# Fitting an antibody to the surface of YedF

How can an antibody cover nonpolar side chains while also satisfying the charges and exposed backbone beside them? This site on YedF, a sulfurtransferase-like selenium metabolism protein from Planctomycetota, presents all three across helices and neighbouring loops.

Target sequence: MARSCVESLGNKKRAAYTPDMSTLIVIKRTQLGEGDPALGQKVLGTFLRKAIAIDELTTIAFFNSGVQLTTAESPVLAELTMLEERGVDILPCGTCAEHYGITPAVGKISNMDDIIMEMNRATKIIDL

Starting antibody Fv: VH: EVTLKESGPALVKPTQTLTLTCTFSGFSFSTTVVRIGWIRQPPGKALEWLANINYNNPKEYNPSLKNRLTISKDTSKNQVVLTMTNMDPVDTATYYCARLSISEETVWGQGTMVTVSS VL: DIQMTQSPSSLSASVGDRVTITCLASEDIYEFLAWYQQKPGKAPKLLIYAADDLASGVPSRFSGSGSGTDYTLTISSLQPEDFATYYCQQFDPSLITFGGGTKVEIK

Folding the sequences together gives this model.
């Protein structure tokens, strides 16, 4: 299944019999890994700037404090915006967004049912 | 082909409210990940960003002008509207709408000149 | 907020010259920078995005480079149609900032 981001490239294919390859990234906090927050945020930014090189990257889902990365104040807002323009779905969990009181500046509020559906579709999951 | 066109008054008196409309074609907020923004340029001066609005409705404003600006969209008409209150002669500029992007997909309208004078 | 300092503000050059224009950001902008060309009475035209990626249809004599806070636009062999004003732009979706512009004039 090909994803097009902005040019209406969504020509459907005969998809019923061939599993689509897709990669899902899951982000659960505002930094990569545990430790120094400044380092963790820097490394996450570097990862996201290079993430377009990941084969068949289709979706980044956000849970818990990670949903804060989708706000206007996010240190990775430009990185997520670039990925969204390139056709990557940016999906903050709605329950988590409500808890933190955030409004996404990038991506679309999602829910657990839809994110689980993306997990079921993914042929590779990268858990950060 | 992606196009954008600005429309609105060419002359505004001081203290009046300016309303500008950007009408675009070749894409839609309902089908495309896009950001539409407004940028102005006073004669002989640099470009200044004013505001943008996303396909999913988030809005951002230049902090120095935030209290004077309102941006909105009408998806069915392929339009974005900018309102700027309390116009002053220093606001005389060419006003552009643009499809803003980090990528090569940025496209500008032709611009519309707005003069603010008594 | 991010300030963009563009230099020089103007320069004079001849056809065939190599021209370089610099843009300094007040903080790291991680290559989220674009270069525009603008001719009098016209809207800006995108030349370079993501610091070094050439936009479609832009001649290869244009190139961008830089990282961190320091960015450069280079025109390797200036052509008559290249006399214009050039702007850098940093892109943060919540705050977009332009450089002051560089006017390139024929000598």
């Amino acid at each position: 299944m090909a994803r097009s981001c902005v040019e209406s490239l969504g020509n459907k294919k005969r998809a019923a019999y061939t599993p689509d390859m897709s990669t899902l990234i899951v982000i659960k906090r505002t930094q990569l890994g545990e430790g120094d927050p400044a380092l963790g945020q820097k490394v996450l930014g570097t990862f996201l700037r290079k993430a377009i090189a990941i084969d068949e990257l289709t979706t980044i889902a956000f849970f818990n404090s990670g949903v804060q990365l989708t706000t206007a104040e996010s240190p990775v807002l430009a990185e997520l915006t670039m990925l969204e323009e390139r056709g990557v779905d940016i999906l903050p969990c709605g329950t988590c967004a409500e808890h933190y009181g955030i409004t996404p500046a990038v991506g679309k509020i999602s829910n657990m049912d839809d994110i689980i559906m993306e997990m079921n579709r993914a042929t590779k999951i990268i858990d950060l | 082909e992606v196009t954008l066109k600005e429309s609105g008054p060419a002359l505004v008196k001081p203290t009046q409210t300016l309303t500008l409309t950007c009408t675009f074609s070749g894409f839609s907020f309902s089908t495309t990940v896009v950001r539409i923004g407004w940028i102005r340029q006073p004669p002989g001066k640099a470009l200044e960003w004013l505001a943008n609005i996303n396909y999913n409705n988030p809005k951002e404003y230049n902090p120095s002008l935030k209290n004077r600006l309102t941006i909105s969209k009408d998806t069915s008409k392929n339009q974005v509207v900018l309102t700027m209150t309390n116009m002053d002669p220093v606001d005389t500029a060419t006003y552009y709408c643009a499809r803003l992007s980090i990528s090569e997909e940025t496209v500008w309208g032709q611009g519309t000149m707005v003069t603010v004078s008594s | 907020d991010i300030q963009m300092t563009q230099s020089p503000s103007s320069l004079s050059a001849s056809v065939g010259d190599r021209v370089t224009i610099t843009c300094l950001a007040s903080e790291d902008i991680y290559e989220f920078l674009a270069w525009y060309q603008q001719k009098p009475g016209k809207a800006p035209k995108l030349l370079i995005y993501a610091a070094d990626d050439l936009a479609s249809g832009v001649p290869s004599r244009f190139s961008g480079s830089g990282s961190g806070t320091d960015y450069t636009l280079t025109i390797s062999s200036l052509q008559p149609e290249d006399f214009a004003t050039y702007y850098c732009q940093q892109f943060d979706p919540s705050l977009i900032t332009f450089g002051g512009g560089t006017k390139v004039e024929i000598k």

All structures and changes in binding described here are computed, and none has been measured. Antibody residues are marked HC (heavy chain) or LC (light chain), and unmarked residues belong to the target. Numbering is sequential along each chain.

At the start, HC Ile102, LC Phe32 and LC Pro93 cover the helical stretch from Leu77 to Met82. HC Tyr55 and HC Ser101 hydrogen-bond to Glu84 and Glu85 respectively, while HC Asn54 and HC Asn56 engage the backbone at Ala105 and Gly107. Each candidate is compared with its parent, the best design so far.

## 1. LC position 92

LC Asp92, in CDR-L3, grazes Leu77. Does changing LC aspartate 92 to asparagine strengthen binding?

Yes, it strengthens predicted binding, and this candidate becomes the parent. Asparagine also just grazes Leu77, so contacts do not explain the gain. Removing a negative charge near an acidic helix may help.

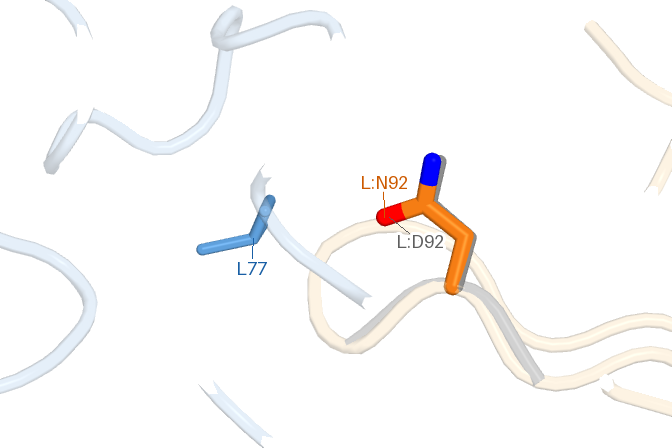
LC aspartate 92 to asparagine beside Leu77, with the old side chain gray, the new one orange and the target blue. Only one of the repeated predictions is pictured each time, with dashes for its possible hydrogen bonds; a bond that most other predictions lack is treated as absent in the text.

## 2. HC position 35

HC Arg35, in CDR-H1, forms a salt bridge with Glu85 in the starting model but only brushes Thr81, Glu85 and Ala105 in this parent. Is HC arginine 35 to leucine an upgrade?

No, it is a large predicted downgrade. The complex cannot be modelled reliably, though losing a polar, positive group near Glu85 is a plausible cause.

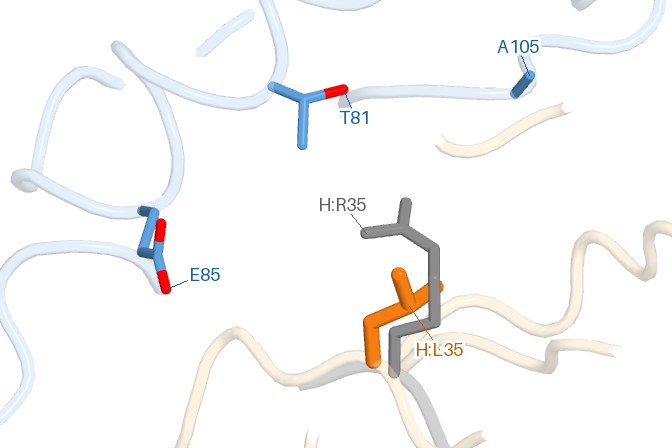
HC arginine 35 to leucine, with Thr81, Glu85 and Ala105.

## 3. HC position 35

The parent keeps HC Arg35 and its light contacts. Briefly, what does HC arginine 35 to tyrosine do to binding?

It severely impairs predicted binding. No dependable structure emerges, but a rigid ring may fit poorly where a flexible polar chain sits.

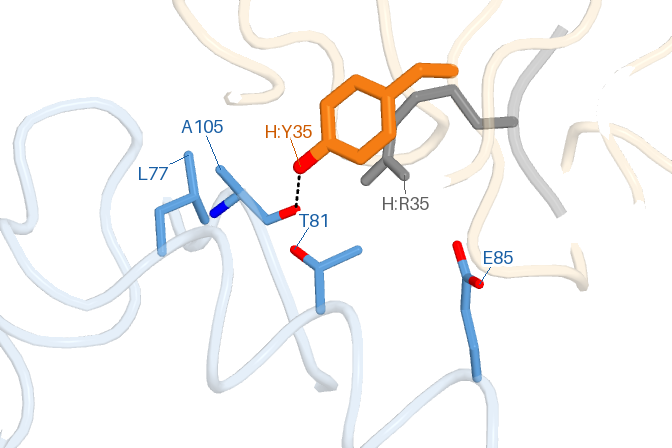
HC arginine 35 to tyrosine, with Leu77, Thr81, Glu85 and Ala105.

## 4. HC positions 60 and 102, LC positions 32 and 94

This candidate changes HC glutamate 60 to phenylalanine, HC isoleucine 102 to tyrosine, LC phenylalanine 32 to asparagine and LC serine 94 to tryptophan. In the parent, HC Glu60 skims Ala72 and Ala105, HC Ile102 and LC Phe32 both cover Ala78 and Met82, and LC Ser94 hydrogen-bonds to the Ala72 backbone. How does the candidate compare?

It is predicted to bind far more weakly, and its placement is uncertain. Disturbing two central nonpolar residues could be responsible, but no single substitution can be blamed.

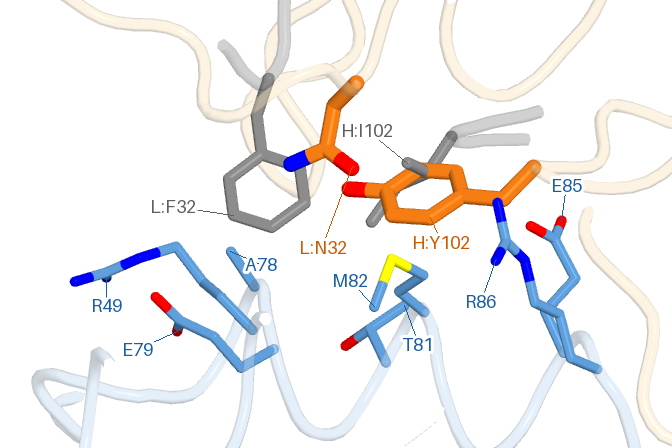
HC isoleucine 102 to tyrosine and LC phenylalanine 32 to asparagine, around Arg49, Ala78, Thr81 and Met82.

## 5. HC position 58

HC Pro58, in CDR-H2, rests against Ala105. Is HC proline 58 to valine a favourable change?

Yes, the prediction is favourable, and valine is carried forward. It rests against the same alanine, so the contacts offer no explanation. Releasing proline's backbone constraint may let the loop settle better.

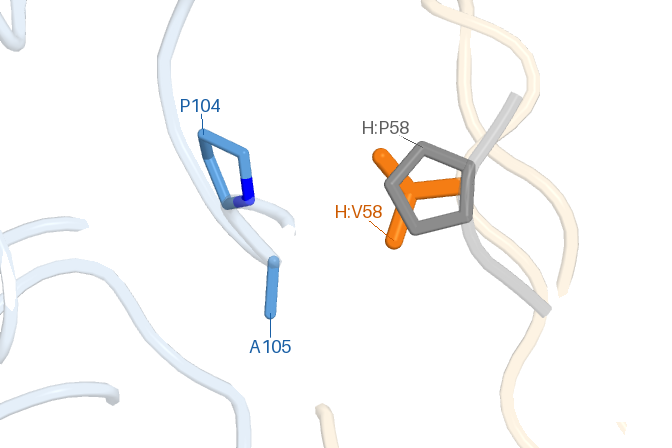
HC proline 58 to valine, with Pro104 and Ala105.

## 6. LC position 92

LC Asn92 lies just within reach of Leu77. Does changing LC asparagine 92 to aspartate strengthen binding?

No, modelled binding gets weaker, and asparagine stays. The marginal contact is unchanged, but the result agrees with candidate 1 in suggesting that a neutral amide suits this position better than an acid.

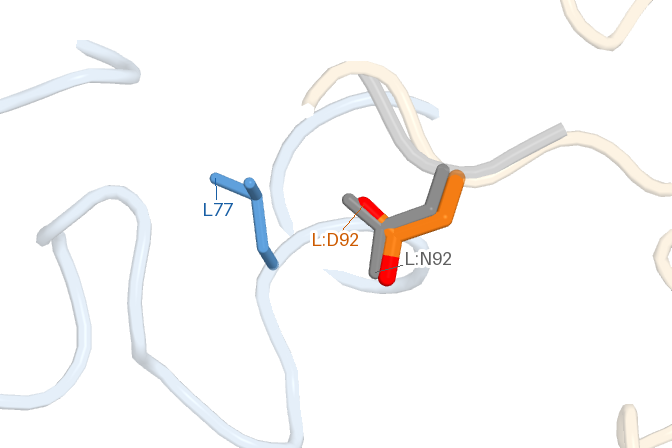
LC asparagine 92 to aspartate, beside Leu77.

## 7. HC position 56

HC Asn56, in CDR-H2, hydrogen-bonds to the Gly107 backbone. Is HC asparagine 56 to lysine an upgrade?

No, it is computed to be a steep downgrade, with no trustworthy arrangement to inspect. Lysine may be too long to keep the backbone bond, and it could bring positive charge near Lys108.

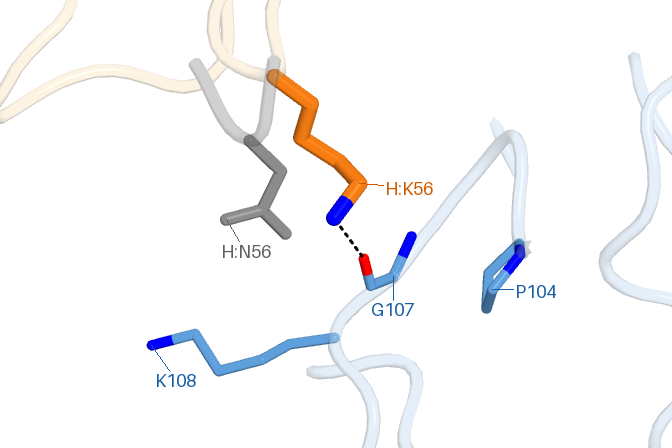
HC asparagine 56 to lysine, with Pro104, Gly107 and Lys108.

## 8. HC positions 56 and 102, LC positions 92 and 94

The substitutions are HC asparagine 56 to aspartate, HC isoleucine 102 to leucine, LC asparagine 92 to tyrosine and LC serine 94 to isoleucine. In the parent, HC Asn56 and LC Ser94 bond to the backbone at Gly107 and Ala72, HC Ile102 covers Ala78, Thr81 and Met82, and LC Asn92 grazes Leu77. In short, what happens to binding?

The combination impairs it in the prediction. LC Tyr92 gains hydrogen bonds to Glu79 and the Pro75 backbone, and LC Ile94 meets Ala72 and Leu77. However, both of those original backbone bonds disappear, HC Leu102 trades packing against Ala78 for Glu85, and LC Pro93 loses its hold on the helix. The losses appear to outweigh the additions.

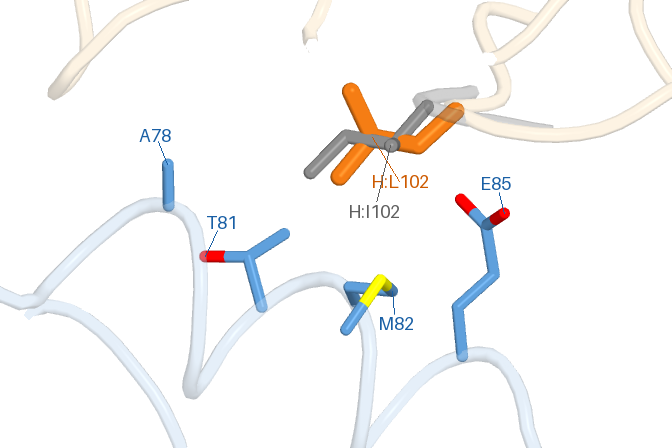
HC isoleucine 102 to leucine, with Ala78, Thr81, Met82 and Glu85.

## 9. LC position 32

LC Phe32, in CDR-L1, nestles against Arg49, Ala78, Glu79 and Met82. How does LC phenylalanine 32 to lysine compare with the parent?

It is expected to bind much more weakly. Lysine forms a salt bridge with Glu79 and a hydrogen bond to the Pro75 backbone, but gives up Ala78 and Met82 and approaches the positive Arg49. Lost packing and repulsion probably cost more than the polar contacts return.

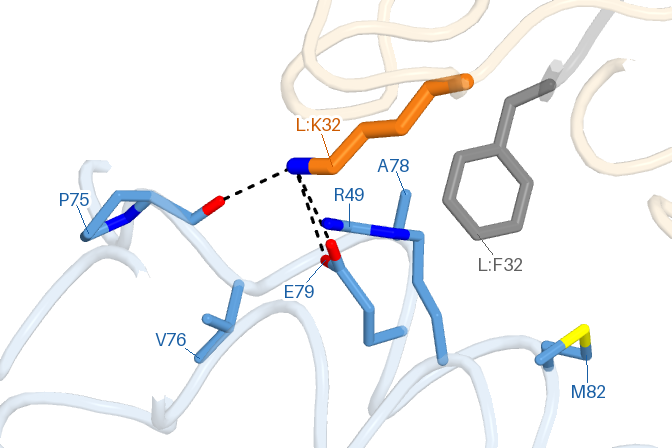
LC phenylalanine 32 to lysine, around Arg49, Pro75, Ala78, Glu79 and Met82.

## 10. HC position 35

In the present parent, HC Arg35 forms a salt bridge with Glu85. Is HC arginine 35 to lysine favourable?

No, it is predicted to be unfavourable. Lysine makes no lasting target contact, although HC Ser103 picks up hydrogen bonds to Glu85. Positive charge alone seems insufficient, perhaps because lysine lacks arginine's reach and hydrogen-bonding geometry.

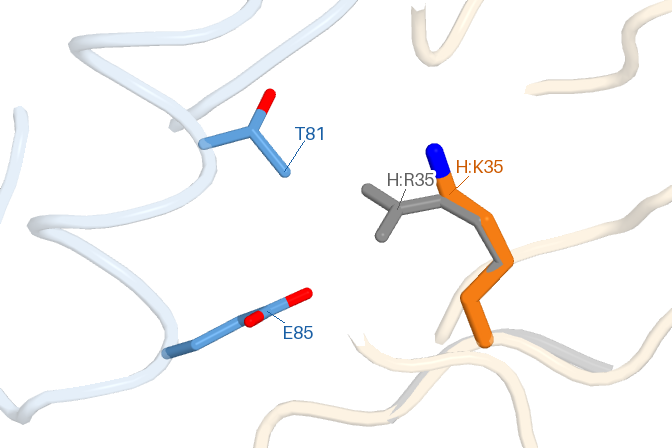
HC arginine 35 to lysine, with Thr81 and Glu85.

## 11. LC position 32

LC Phe32 still spans Arg49, Ala78, Glu79 and Met82. Does LC phenylalanine 32 to leucine strengthen binding?

No, computed binding gets far weaker, and the new contacts cannot be assigned with confidence. Taken with the lysine result, this suggests that the broad, flat ring matters beyond being nonpolar.

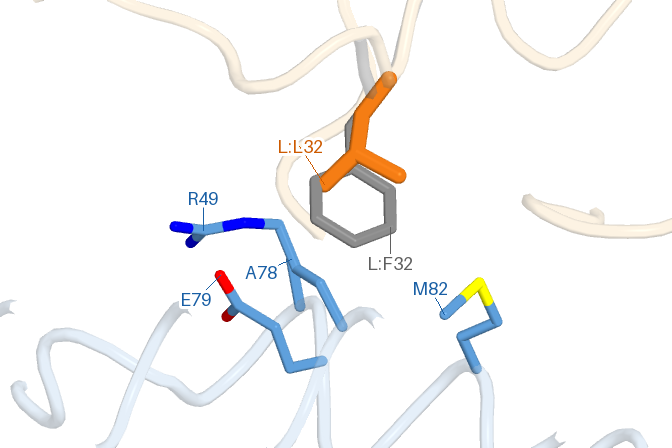
LC phenylalanine 32 to leucine, with Arg49, Ala78, Glu79 and Met82.

## 12. HC positions 35 and 103, LC positions 30 and 91

This candidate changes HC arginine 35 to isoleucine, HC serine 103 to isoleucine, LC tyrosine 30 to leucine and LC phenylalanine 91 to valine. In the parent, HC Arg35 pairs with Glu85, HC Ser103 brushes it, LC Tyr30 leans on Arg49, and LC Phe91 skims Ala78 and Thr81. Is the set an upgrade?

No, it is a large predicted downgrade. HC Ile103 gains packing against Met82, Glu85 and Arg86, and CDR-H2 adds backbone bonds, but the salt bridge vanishes and LC Leu30 scarcely reaches Arg49. Candidates 2 and 3 make HC position 35 a suspect, though its share is not isolated.

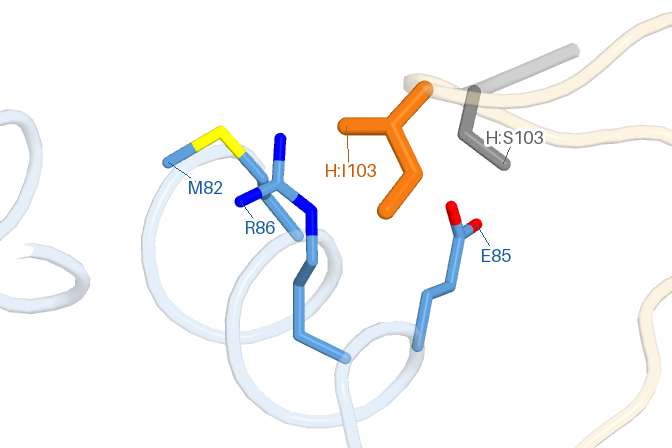
HC serine 103 to isoleucine, with Met82, Glu85 and Arg86.

## 13. HC position 103

HC Ser103, in CDR-H3, has only glancing contact with Glu85. Briefly, what does HC serine 103 to alanine do?

It has essentially no predicted effect, and serine stays. Alanine makes the same faint contact, suggesting that the hydroxyl contributes little here.

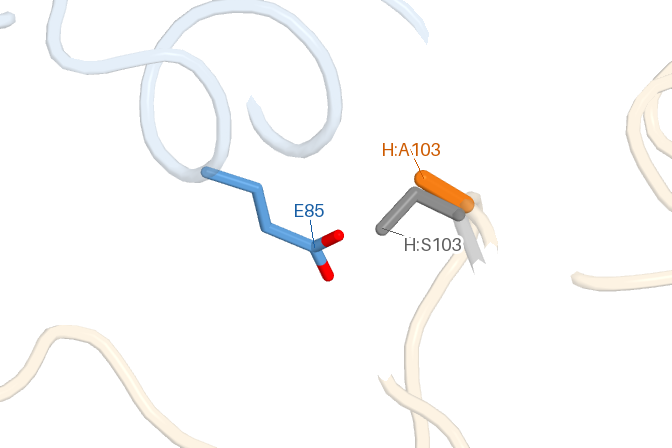
HC serine 103 to alanine, beside Glu85.

## 14. HC positions 33, 35, 58 and 60

The substitutions are HC valine 33 to lysine, HC arginine 35 to glutamine, HC valine 58 to tyrosine and HC glutamate 60 to phenylalanine. In the parent, HC Val33 rests on Glu84, HC Arg35 pairs with Glu85, HC Val58 meets Ala105, and HC Glu60 skims Ala72 and Ala105. How does the candidate compare?

It is predicted to bind more tightly and becomes the parent. HC Lys33 keeps the Glu84 contact and adds a salt bridge with Asp89, while HC Phe60 settles against Ala72. HC Tyr58 spreads over Ala72, Thr103, Pro104 and Ala105, bonding to the Thr103 backbone. HC Gln35 only grazes Thr81, so gains elsewhere may offset its lost salt bridge, though the individual effects are unresolved.

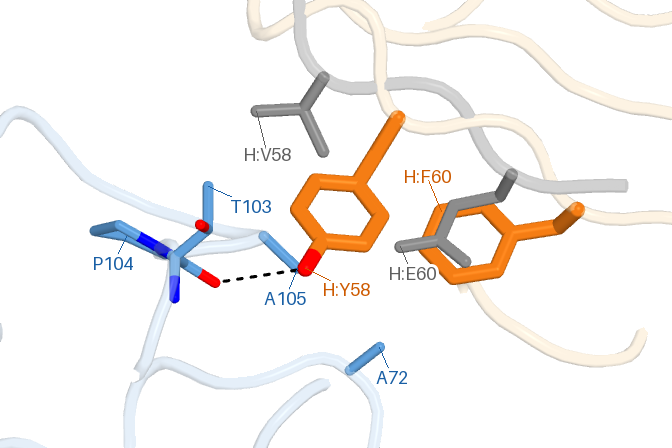
HC valine 58 to tyrosine and HC glutamate 60 to phenylalanine, with Ala72, Thr103, Pro104 and Ala105.

## 15. HC position 58

HC Tyr58 now covers Ala72 and the loop from Thr103 to Ala105. Is HC tyrosine 58 to valine favourable?

Yes, it is computed to be favourable, and valine is kept. It packs only against Ala105, so contacts do not explain the gain; tyrosine may carry a cost in strain or in shedding water. Candidate 14 therefore seems to owe its advantage to the other three substitutions as a group.

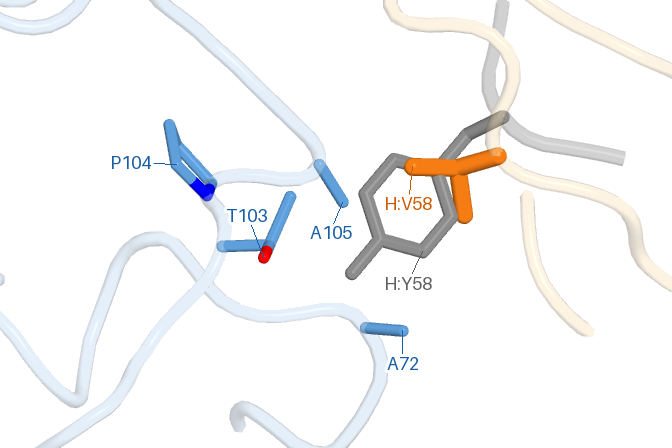
HC tyrosine 58 to valine, with Ala72, Thr103, Pro104 and Ala105.

## What this target wants from a binder

Candidate 15 is the best overall, with a confidently modelled interface and far better predicted binding than the start. It carries HC Lys33, HC Gln35, HC Val58, HC Phe60 and LC Asn92.

Final sequence: VH: EVTLKESGPALVKPTQTLTLTCTFSGFSFSTTKVQIGWIRQPPGKALEWLANINYNNVKFYNPSLKNRLTISKDTSKNQVVLTMTNMDPVDTATYYCARLSISEETVWGQGTMVTVSS VL: DIQMTQSPSSLSASVGDRVTITCLASEDIYEFLAWYQQKPGKAPKLLIYAADDLASGVPSRFSGSGSGTDYTLTISSLQPEDFATYYCQQFNPSLITFGGGTKVEIK

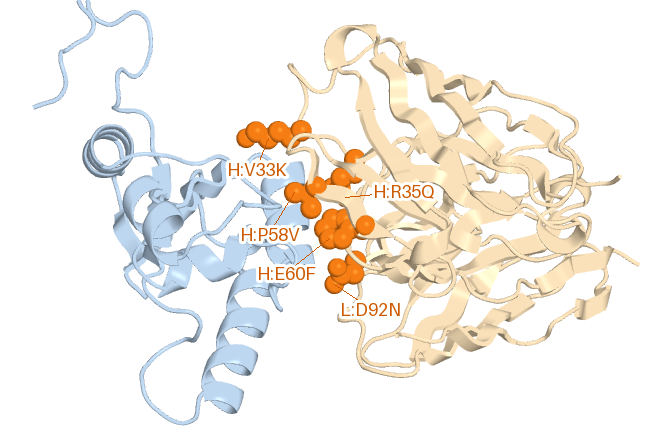
The final complex, with the target pale blue, the antibody pale orange and side chains that differ from the start as orange spheres.

The predictions favour nonpolar cover for the helical patch around Ala78 and Met82: an aromatic ring at LC position 32, alongside HC Ile102 and LC Pro93. For the loop from Pro104 to Gly107, they favour a short amide at HC position 56, which joins HC Asn54 in bonding to the backbone, and a compact valine at HC position 58.

The acidic rim takes hydrogen bonds from HC Tyr55 and HC Ser101, and HC Lys33 forms salt bridges with Glu84 and Asp89. That lysine is favoured as part of a set with HC Gln35 and HC Phe60, whose ring covers Ala72 and Leu77.

The predictions argue against aspartate at LC position 92, lysine or leucine at LC position 32, lysine at HC position 56, and leucine, tyrosine or lysine as a lone replacement for HC Arg35. They also caution against choosing a bulkier side chain simply because it touches more of the target.